# Fitting a nanobody to a charged face of a response regulator

How does a protein grip a surface crowded with both kinds of charge? Charged groups are comfortable in water, so a binder that covers them must offer partners in return, while also fitting the nonpolar patches between them. That is the problem posed by this site on a response regulator transcription factor from Burkholderiales.

Target sequence: MDRSALGACGRSHPEPRAEAQLEPGKTRVFIVDDHPMIRIGLRATIAAEDDLLFVGEAADGEEAVQLIPACRPDVVLVDLVMPRLDGIGVITRLRHLLPSQPPTRFVVLTSLLEPAEVRRAIEAGASGYLMKNASSQELFSVILAVRSGRRVLGPEVTDALVGDAQLPRVGADLTQRERELLALMAQGMSNQEIAKRLEIAVPTVKFHITNILDKLQVGNRTEAVIAALEHKLVPR

Starting nanobody sequence: QVQLVESGGGLVRTGGSLRLSCAASGSTSDIYSTKWYRQAPGLQREWIATILSSGMTTYASSVEGRFTGSRENEETVYLYLNNLEPEDTAVYYCEVTLRSGYRSYWGQGTQVTVSS

Structure prediction before any mutation:
Amino acid sequence: MDRSALGACGRSHPEPRAEAQLEPGKTRVFIVDDHPMIRIGLRATIAAEDDLLFVGEAADGEEAVQLIPACRPDVVLVDLVMPRLDGIGVITRLRHLLPSQPPTRFVVLTSLLEPAEVRRAIEAGASGYLMKNASSQELFSVILAVRSGRRVLGPEVTDALVGDAQLPRVGADLTQRERELLALMAQGMSNQEIAKRLEIAVPTVKFHITNILDKLQVGNRTEAVIAALEHKLVPR
Amino acid sequence: QVQLVESGGGLVRTGGSLRLSCAASGSTSDIYSTKWYRQAPGLQREWIATILSSGMTTYASSVEGRFTGSRENEETVYLYLNNLEPEDTAVYYCEVTLRSGYRSYWGQGTQVTVSS
Repeated sequence: MDRSALGACGRSHPEPRAEAQLEPGKTRVFIVDDHPMIRIGLRATIAAEDDLLFVGEAADGEEAVQLIPACRPDVVLVDLVMPRLDGIGVITRLRHLLPSQPPTRFVVLTSLLEPAEVRRAIEAGASGYLMKNASSQELFSVILAVRSGRRVLGPEVTDALVGDAQLPRVGADLTQRERELLALMAQGMSNQEIAKRLEIAVPTVKFHITNILDKLQVGNRTEAVIAALEHKLVPR
Repeated sequence: QVQLVESGGGLVRTGGSLRLSCAASGSTSDIYSTKWYRQAPGLQREWIATILSSGMTTYASSVEGRFTGSRENEETVYLYLNNLEPEDTAVYYCEVTLRSGYRSYWGQGTQVTVSS
């Protein structure tokens, strides 16, 4: 399994830009998100794809602005909403710090769609715009497309720009117990750890997880955690 | 697999200094980055410093000039907290990411309390 290497930002011997792209066909991806579980999920998705190489991450917009120029990624996945320096701010600052060639492309990931925010991100220089709950396949396709020079919006983003449709009110039907359990999932706890914390049996935990997945209209635990963070169903 | 222990916290007066330690054990030769965070009661966790295995360091503007990170060796990173203020009161913890993995490892944190 070739999940072997995180590329290293800040190497003492930076490779020439042409030489840095000698890994055949791999797109060098940098992640910016202030939530650890999102970064873990994105790293796993990138590691699973032979055509992508994870080269670094930042937990904060200020960190990103300091790390990315040394890393020279091909594509940056950047969260829109972050404290202190948000995703639009990161894009704006980096466009002034990065060379125009080879270009660094920005894909904004968002938990909620606001047409004005999407327009501002595009004006700031975002090449892609995607919901955080997008499938791994969608994310991969968008990364490769923006790397090739295309501007790509996910289907939910396109729908929001054409109309004023709001996202469904996700999680309104979760019980208090389901919200407690979802919060522990978002902290990265295993089913056994959750069972111990809540003083219930592991099969009961699994039952609650199944109900949470169904109510959130998601297919797996990672998607449930993303939905919980995106829709503020749990503390950040 | 990596286990982390933060240490060096304590009670200190305004203007004082502390040295925090992030000590890793287990599969430590592959460490790519160590990041420092803090979380004050009732507030969201805040990134404050990153020390890469290369030695490169970055800081949040809230602590730049007062906090200095350094890597002692493959297992241990220090964070020097100088000129502390009551607003620096928080639980401080570190996150380690390995070059060969996508997983993060976290310590349990060390309390820093700055009295007026």

Nothing here is measured in a laboratory; all structures and binding effects are computed. Numbering runs sequentially along each chain and follows no antibody scheme. Each round makes one mutation in the reference, the best design so far, which at first is the starting nanobody.

## 1. Ser104 to Gln

The binder's Ser104, in CDR3, hydrogen bonds to the target's Arg43. Is the interaction likely to be reinforced by glutamine here?

No, it is likely undermined, and severely. The variant cannot be placed reliably on the target. Glutamine can hydrogen bond too, but its longer side chain may overshoot a partner that serine just reaches.

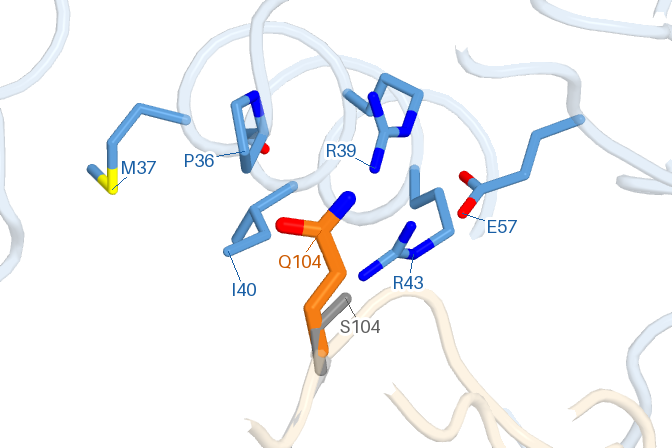
Ser104 to Gln, overlaid on the reference pose near target Arg39, Ile40 and Arg43, with the old side chain gray, the new one orange and target residues blue. These views use one predicted model apiece and draw its polar contacts as dashes; some don't hold up in repeat predictions, and the text doesn't count them.

## 2. Arg99 to Leu

The binder's Arg99, also in CDR3, only grazes the target's Ser4, Ala5, Leu6 and Ala8. What is your best estimate: does leucine strengthen, weaken or preserve binding?

It weakens binding greatly, by this estimate, and no trustworthy bound arrangement emerges. Such faint contacts do not explain so large a loss.

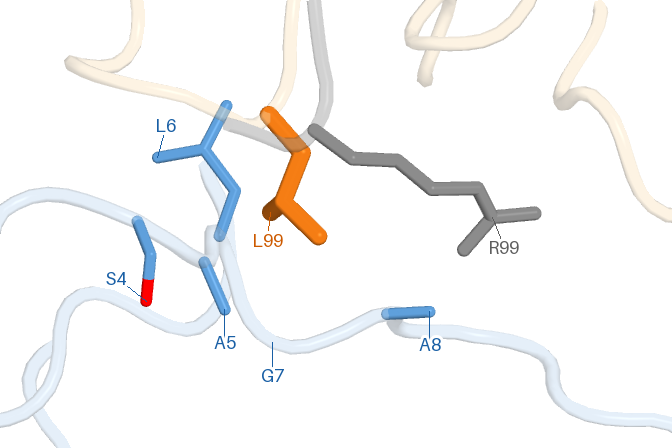
Arg99 to Leu, overlaid on the reference pose beside target residues Ser4 through Ala8.

## 3. Thr58 to Ile

In CDR2, the binder's Thr58 rests against the target's Gln66 and Leu67. If isoleucine were adopted, would it be worth keeping?

No, predicted binding declines sharply, and the docking becomes uncertain. A neighboring leucine might seem to invite more hydrocarbon, but this partly polar spot may need threonine's hydroxyl or its smaller size.

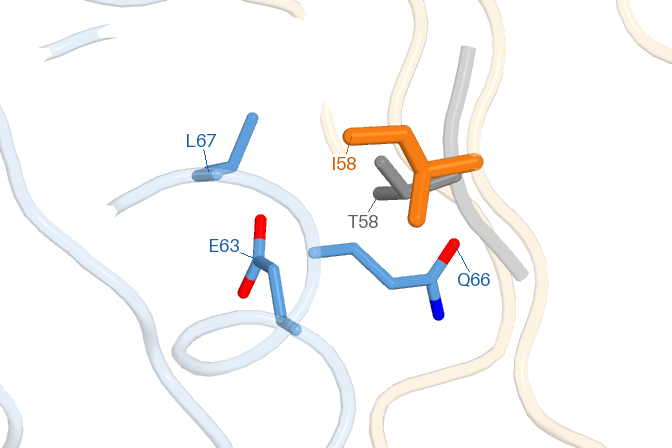
Thr58 to Ile, with target Glu63, Gln66 and Leu67.

## 4. Glu95 to Asp

The binder's Glu95, in CDR3, forms a salt bridge with the target's Arg39 while lying near the like charge of its Glu57. Suppose someone swapped in aspartate. Would that be an upgrade?

No, a large predicted downgrade, with no dependable placement on the target. The charge is unchanged, but the side chain is one carbon shorter and may fail to reach Arg39.

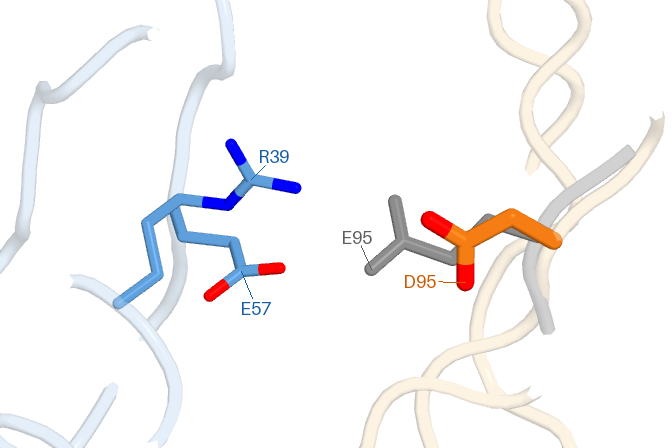
Glu95 to Asp, overlaid on the reference pose with target Arg39 and Glu57.

## 5. Ser54 to Asn

The binder's Ser54, in CDR2, hydrogen bonds to the backbone of the target's Gly10. In which direction does asparagine shift affinity?

Upward; predicted affinity rises greatly, and this variant becomes the reference. Asn54 keeps the bond to Gly10. Elsewhere, the target's Arg84 gains a salt bridge with framework Glu46 and a hydrogen bond to the backbone of framework Trp47, while the binder's Lys35 loses its packing against target Glu63. The amide may let the whole nanobody settle a little differently, since the new contacts lie away from the mutation.

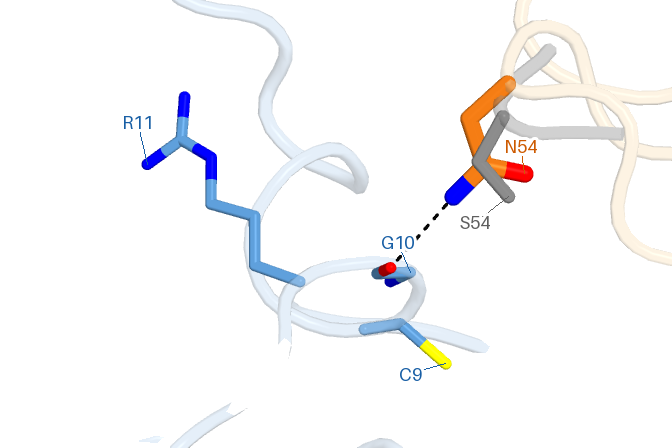
Ser54 to Asn, with target Cys9, Gly10 and Arg11.

## 6. Tyr59 to Arg

The binder's Tyr59, in CDR2, hydrogen bonds through its backbone to the target's Gln66. Is arginine an upgrade?

Yes, a predicted upgrade, and it joins Asn54 in the reference. The backbone bond persists, and the binder's Thr97 gains a hydrogen bond to target Glu57. Arginine's side chain finds no steady partner, so the benefit may be indirect, perhaps because positive charge suits an acidic neighborhood.

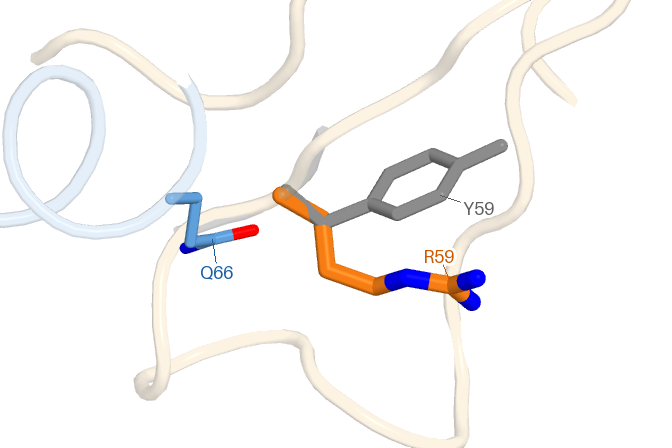
Tyr59 to Arg, with target Gln66.

## 7. Ser104 to Trp

In the new reference, the binder's Ser104 still bonds to target Arg43. Is tryptophan likely to reinforce the interaction?

No, it likely undermines it badly. Trp104 lies against the target's Pro36 and Ile40, and Arg43 now bonds to the backbones of binder Leu98 and Arg99. The binder also loses hydrogen bonds from Trp47 to target Glu63 and from Thr97 to target Glu57, along with Tyr32's contact with target Gly56. The bulky ring seems to gain its nonpolar contacts by disturbing the wider fit.

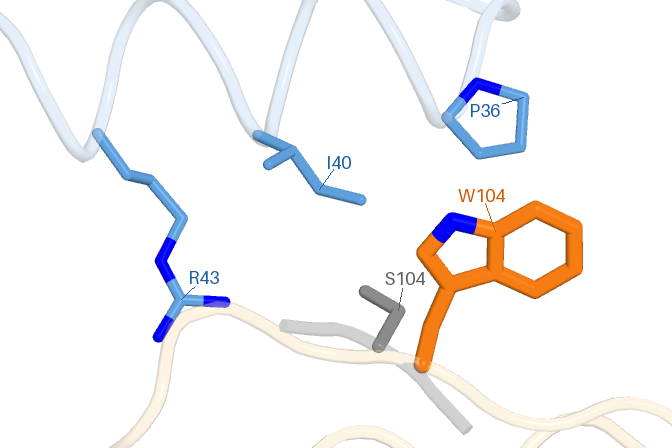
Ser104 to Trp, with target Pro36, Ile40 and Arg43.

## 8. Tyr102 to His

The binder's Tyr102, in CDR3, lies along the target's Arg43, Ala44 and Ala47, and its backbone hydrogen bonds to Arg43. Would you estimate that histidine strengthens, weakens or preserves binding?

It weakens binding substantially, by this estimate, leaving the complex poorly defined. A smaller, more polar ring probably covers this stretch of helix less well.

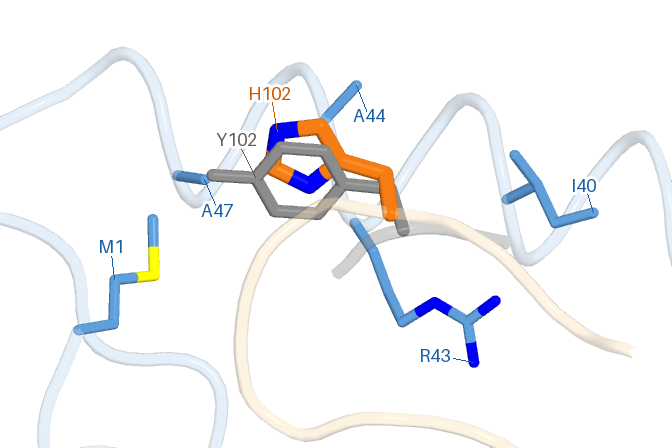
Tyr102 to His, with target Ile40, Arg43, Ala44 and Ala47.

## 9. Asp30 to Ser

The binder's Asp30, in CDR1, makes no lasting contact with the target. Would serine be worth keeping?

No, predicted binding declines. Ser30 has no steady contact either. The binder's Tyr102 gains target Phe54 but leaves Ala44, while binder Tyr32 and Thr97 let go of target Gly56 and Glu57, respectively. Direct contacts cannot explain this, though aspartate may help shape its loop.

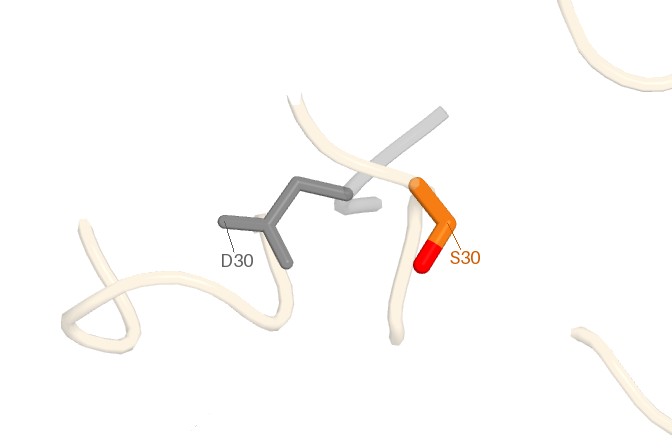
Asp30 to Ser, with no target residue close enough to draw.

## 10. Tyr102 to Gln

Return to the binder's Tyr102, lying over target Arg43, Ala44 and Ala47. Suppose glutamine took its place. Would that be an upgrade?

No, a steep predicted downgrade, again without a credible docking. Histidine and glutamine both retain the backbone group that bonds to Arg43, so tyrosine's broad aromatic side chain is probably what they lack.

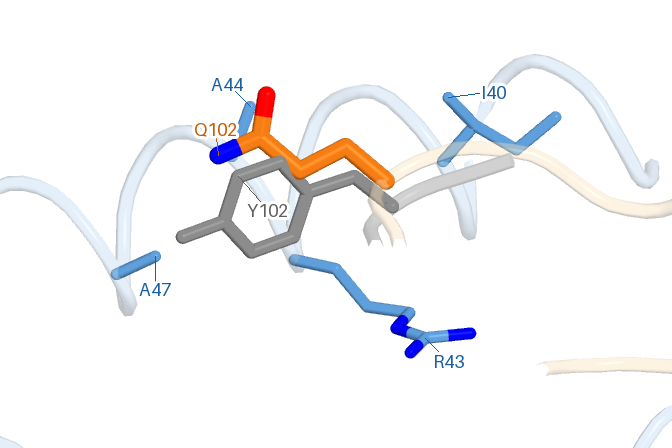
Tyr102 to Gln, with target Ile40, Arg43, Ala44 and Ala47.

## 11. Ser104 to Thr

Threonine adds a methyl group to the binder's Ser104, the partner of target Arg43. Which way does affinity shift?

Downward; predicted affinity drops a long way. Thr104 merely brushes target Ile40 and makes no bond to Arg43. The binder's Trp47 and Thr97 lose their hydrogen bonds to target Glu63 and Glu57, and its Trp106 leaves target Pro36. A hydroxyl alone appears insufficient, perhaps because the branch prevents it from pointing correctly.

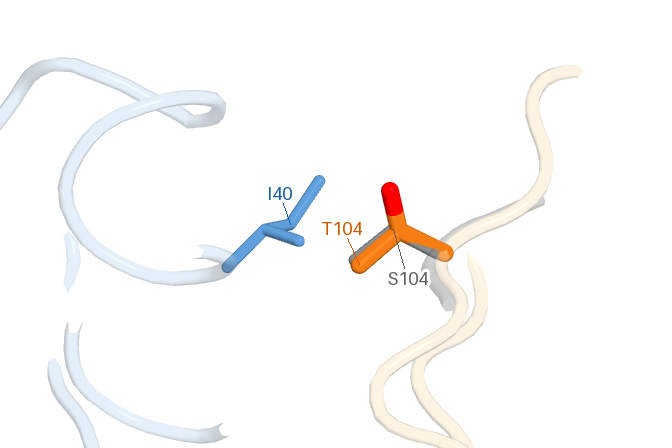
Ser104 to Thr near target Ile40, with the old binder overlaid on the new pose.

## 12. Ser104 to Pro

Proline would replace the hydroxyl that the binder's Ser104 offers target Arg43 with a rigid ring. Is it an upgrade?

No, a major predicted downgrade. Pro104 meets target Ile40 but makes no bond to Arg43. The binder's Glu95 moves away from the like charge of target Glu57, yet its Tyr32 loses target Gly56 and its Trp47 loses the bond to target Glu63. Together, the substitutions here suggest that this position needs both serine's compactness and its hydroxyl.

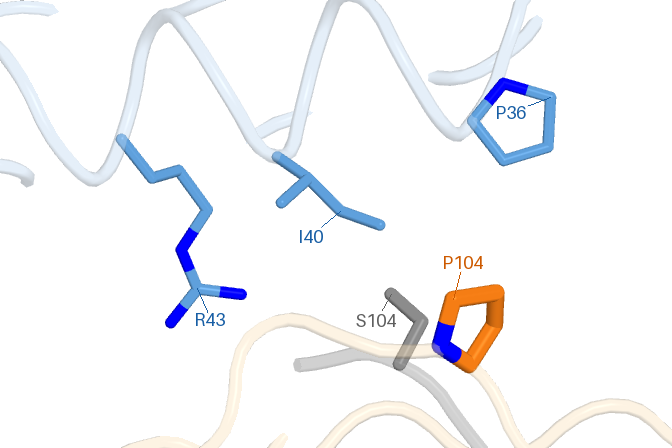
Ser104 to Pro, with target Pro36, Ile40 and Arg43.

## 13. Leu52 to Glu

The binder's Leu52, in CDR2, lightly touches the target's Cys9 and Leu67. Is glutamate likely to reinforce the interaction?

No, it likely undermines it heavily, and the variant finds no convincing seat. A charge may be costly between these nonpolar neighbors.

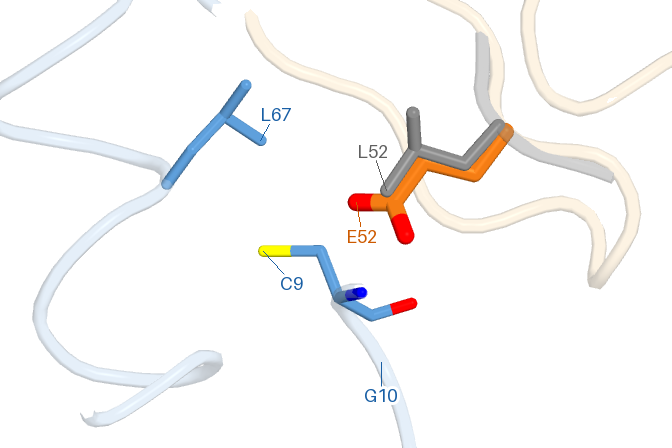
Leu52 to Glu, overlaid on the reference pose with target Cys9, Gly10 and Leu67.

## 14. Leu52 to Phe

Phenylalanine would put a larger nonpolar group where the binder's Leu52 skims target Cys9 and Leu67. What is your estimate for binding?

It is predicted to be much weaker, and the placement is again unreliable. Since a charge and a ring both fare poorly, leucine's size and shape may matter alongside its nonpolar character.

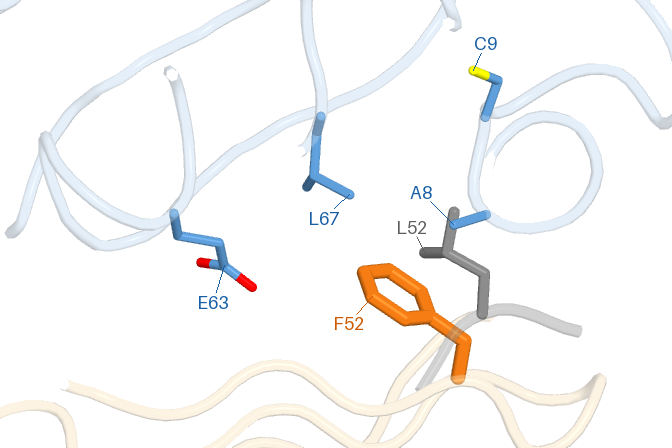
Leu52 to Phe, with target Ala8, Cys9, Glu63 and Leu67.

## What this target wants from a binder

The best design comes from round 6 and carries Ser54 to Asn and Tyr59 to Arg. It is predicted to bind far better than the start, though its modelled interface is only moderately certain.

Final nanobody sequence: QVQLVESGGGLVRTGGSLRLSCAASGSTSDIYSTKWYRQAPGLQREWIATILSNGMTTRASSVEGRFTGSRENEETVYLYLNNLEPEDTAVYYCEVTLRSGYRSYWGQGTQVTVSS

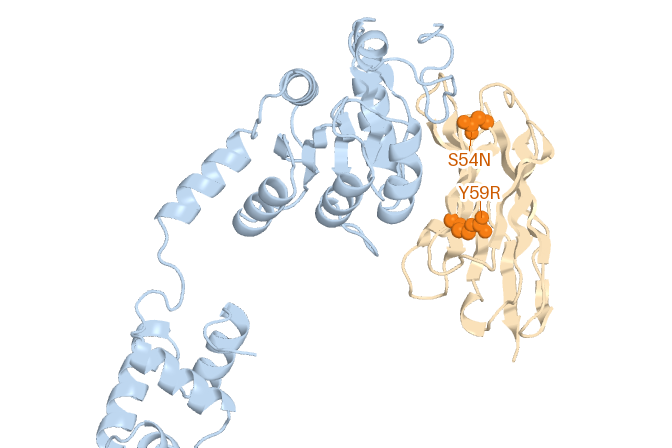
The whole final complex, with the target pale blue, the binder pale orange and the side chains that differ from the start as orange spheres.

The predictions favor well-placed partners for the target's charges. Its Arg39 pairs with the binder's full-length Glu95, its Arg43 with small Ser104 and the backbone of Tyr102, and its Arg84 with Glu46. On the acidic side, target Glu63 meets binder Lys35, Trp47 and Thr50, target Glu62 meets Ser61, and target Glu57 meets Thr97. Nonpolar cover comes from binder Tyr102 over target Ala44 and Ala47, Met56 and Thr58 against Leu67, and Trp106 against Pro36. Many of these positions are never mutated here, so their importance is inferred from the model.

In the binder's CDR2, the predictions favor asparagine at 54 and arginine at 59, apparently for indirect reasons, as neither side chain holds a steady target contact in the final model. They argue against replacing Ser104, shortening Glu95, giving up Tyr102's large ring or making Thr58 bigger and greasier. They also favor keeping Leu52, Arg99 and Asp30: a residue with little or no contact is not necessarily free to change.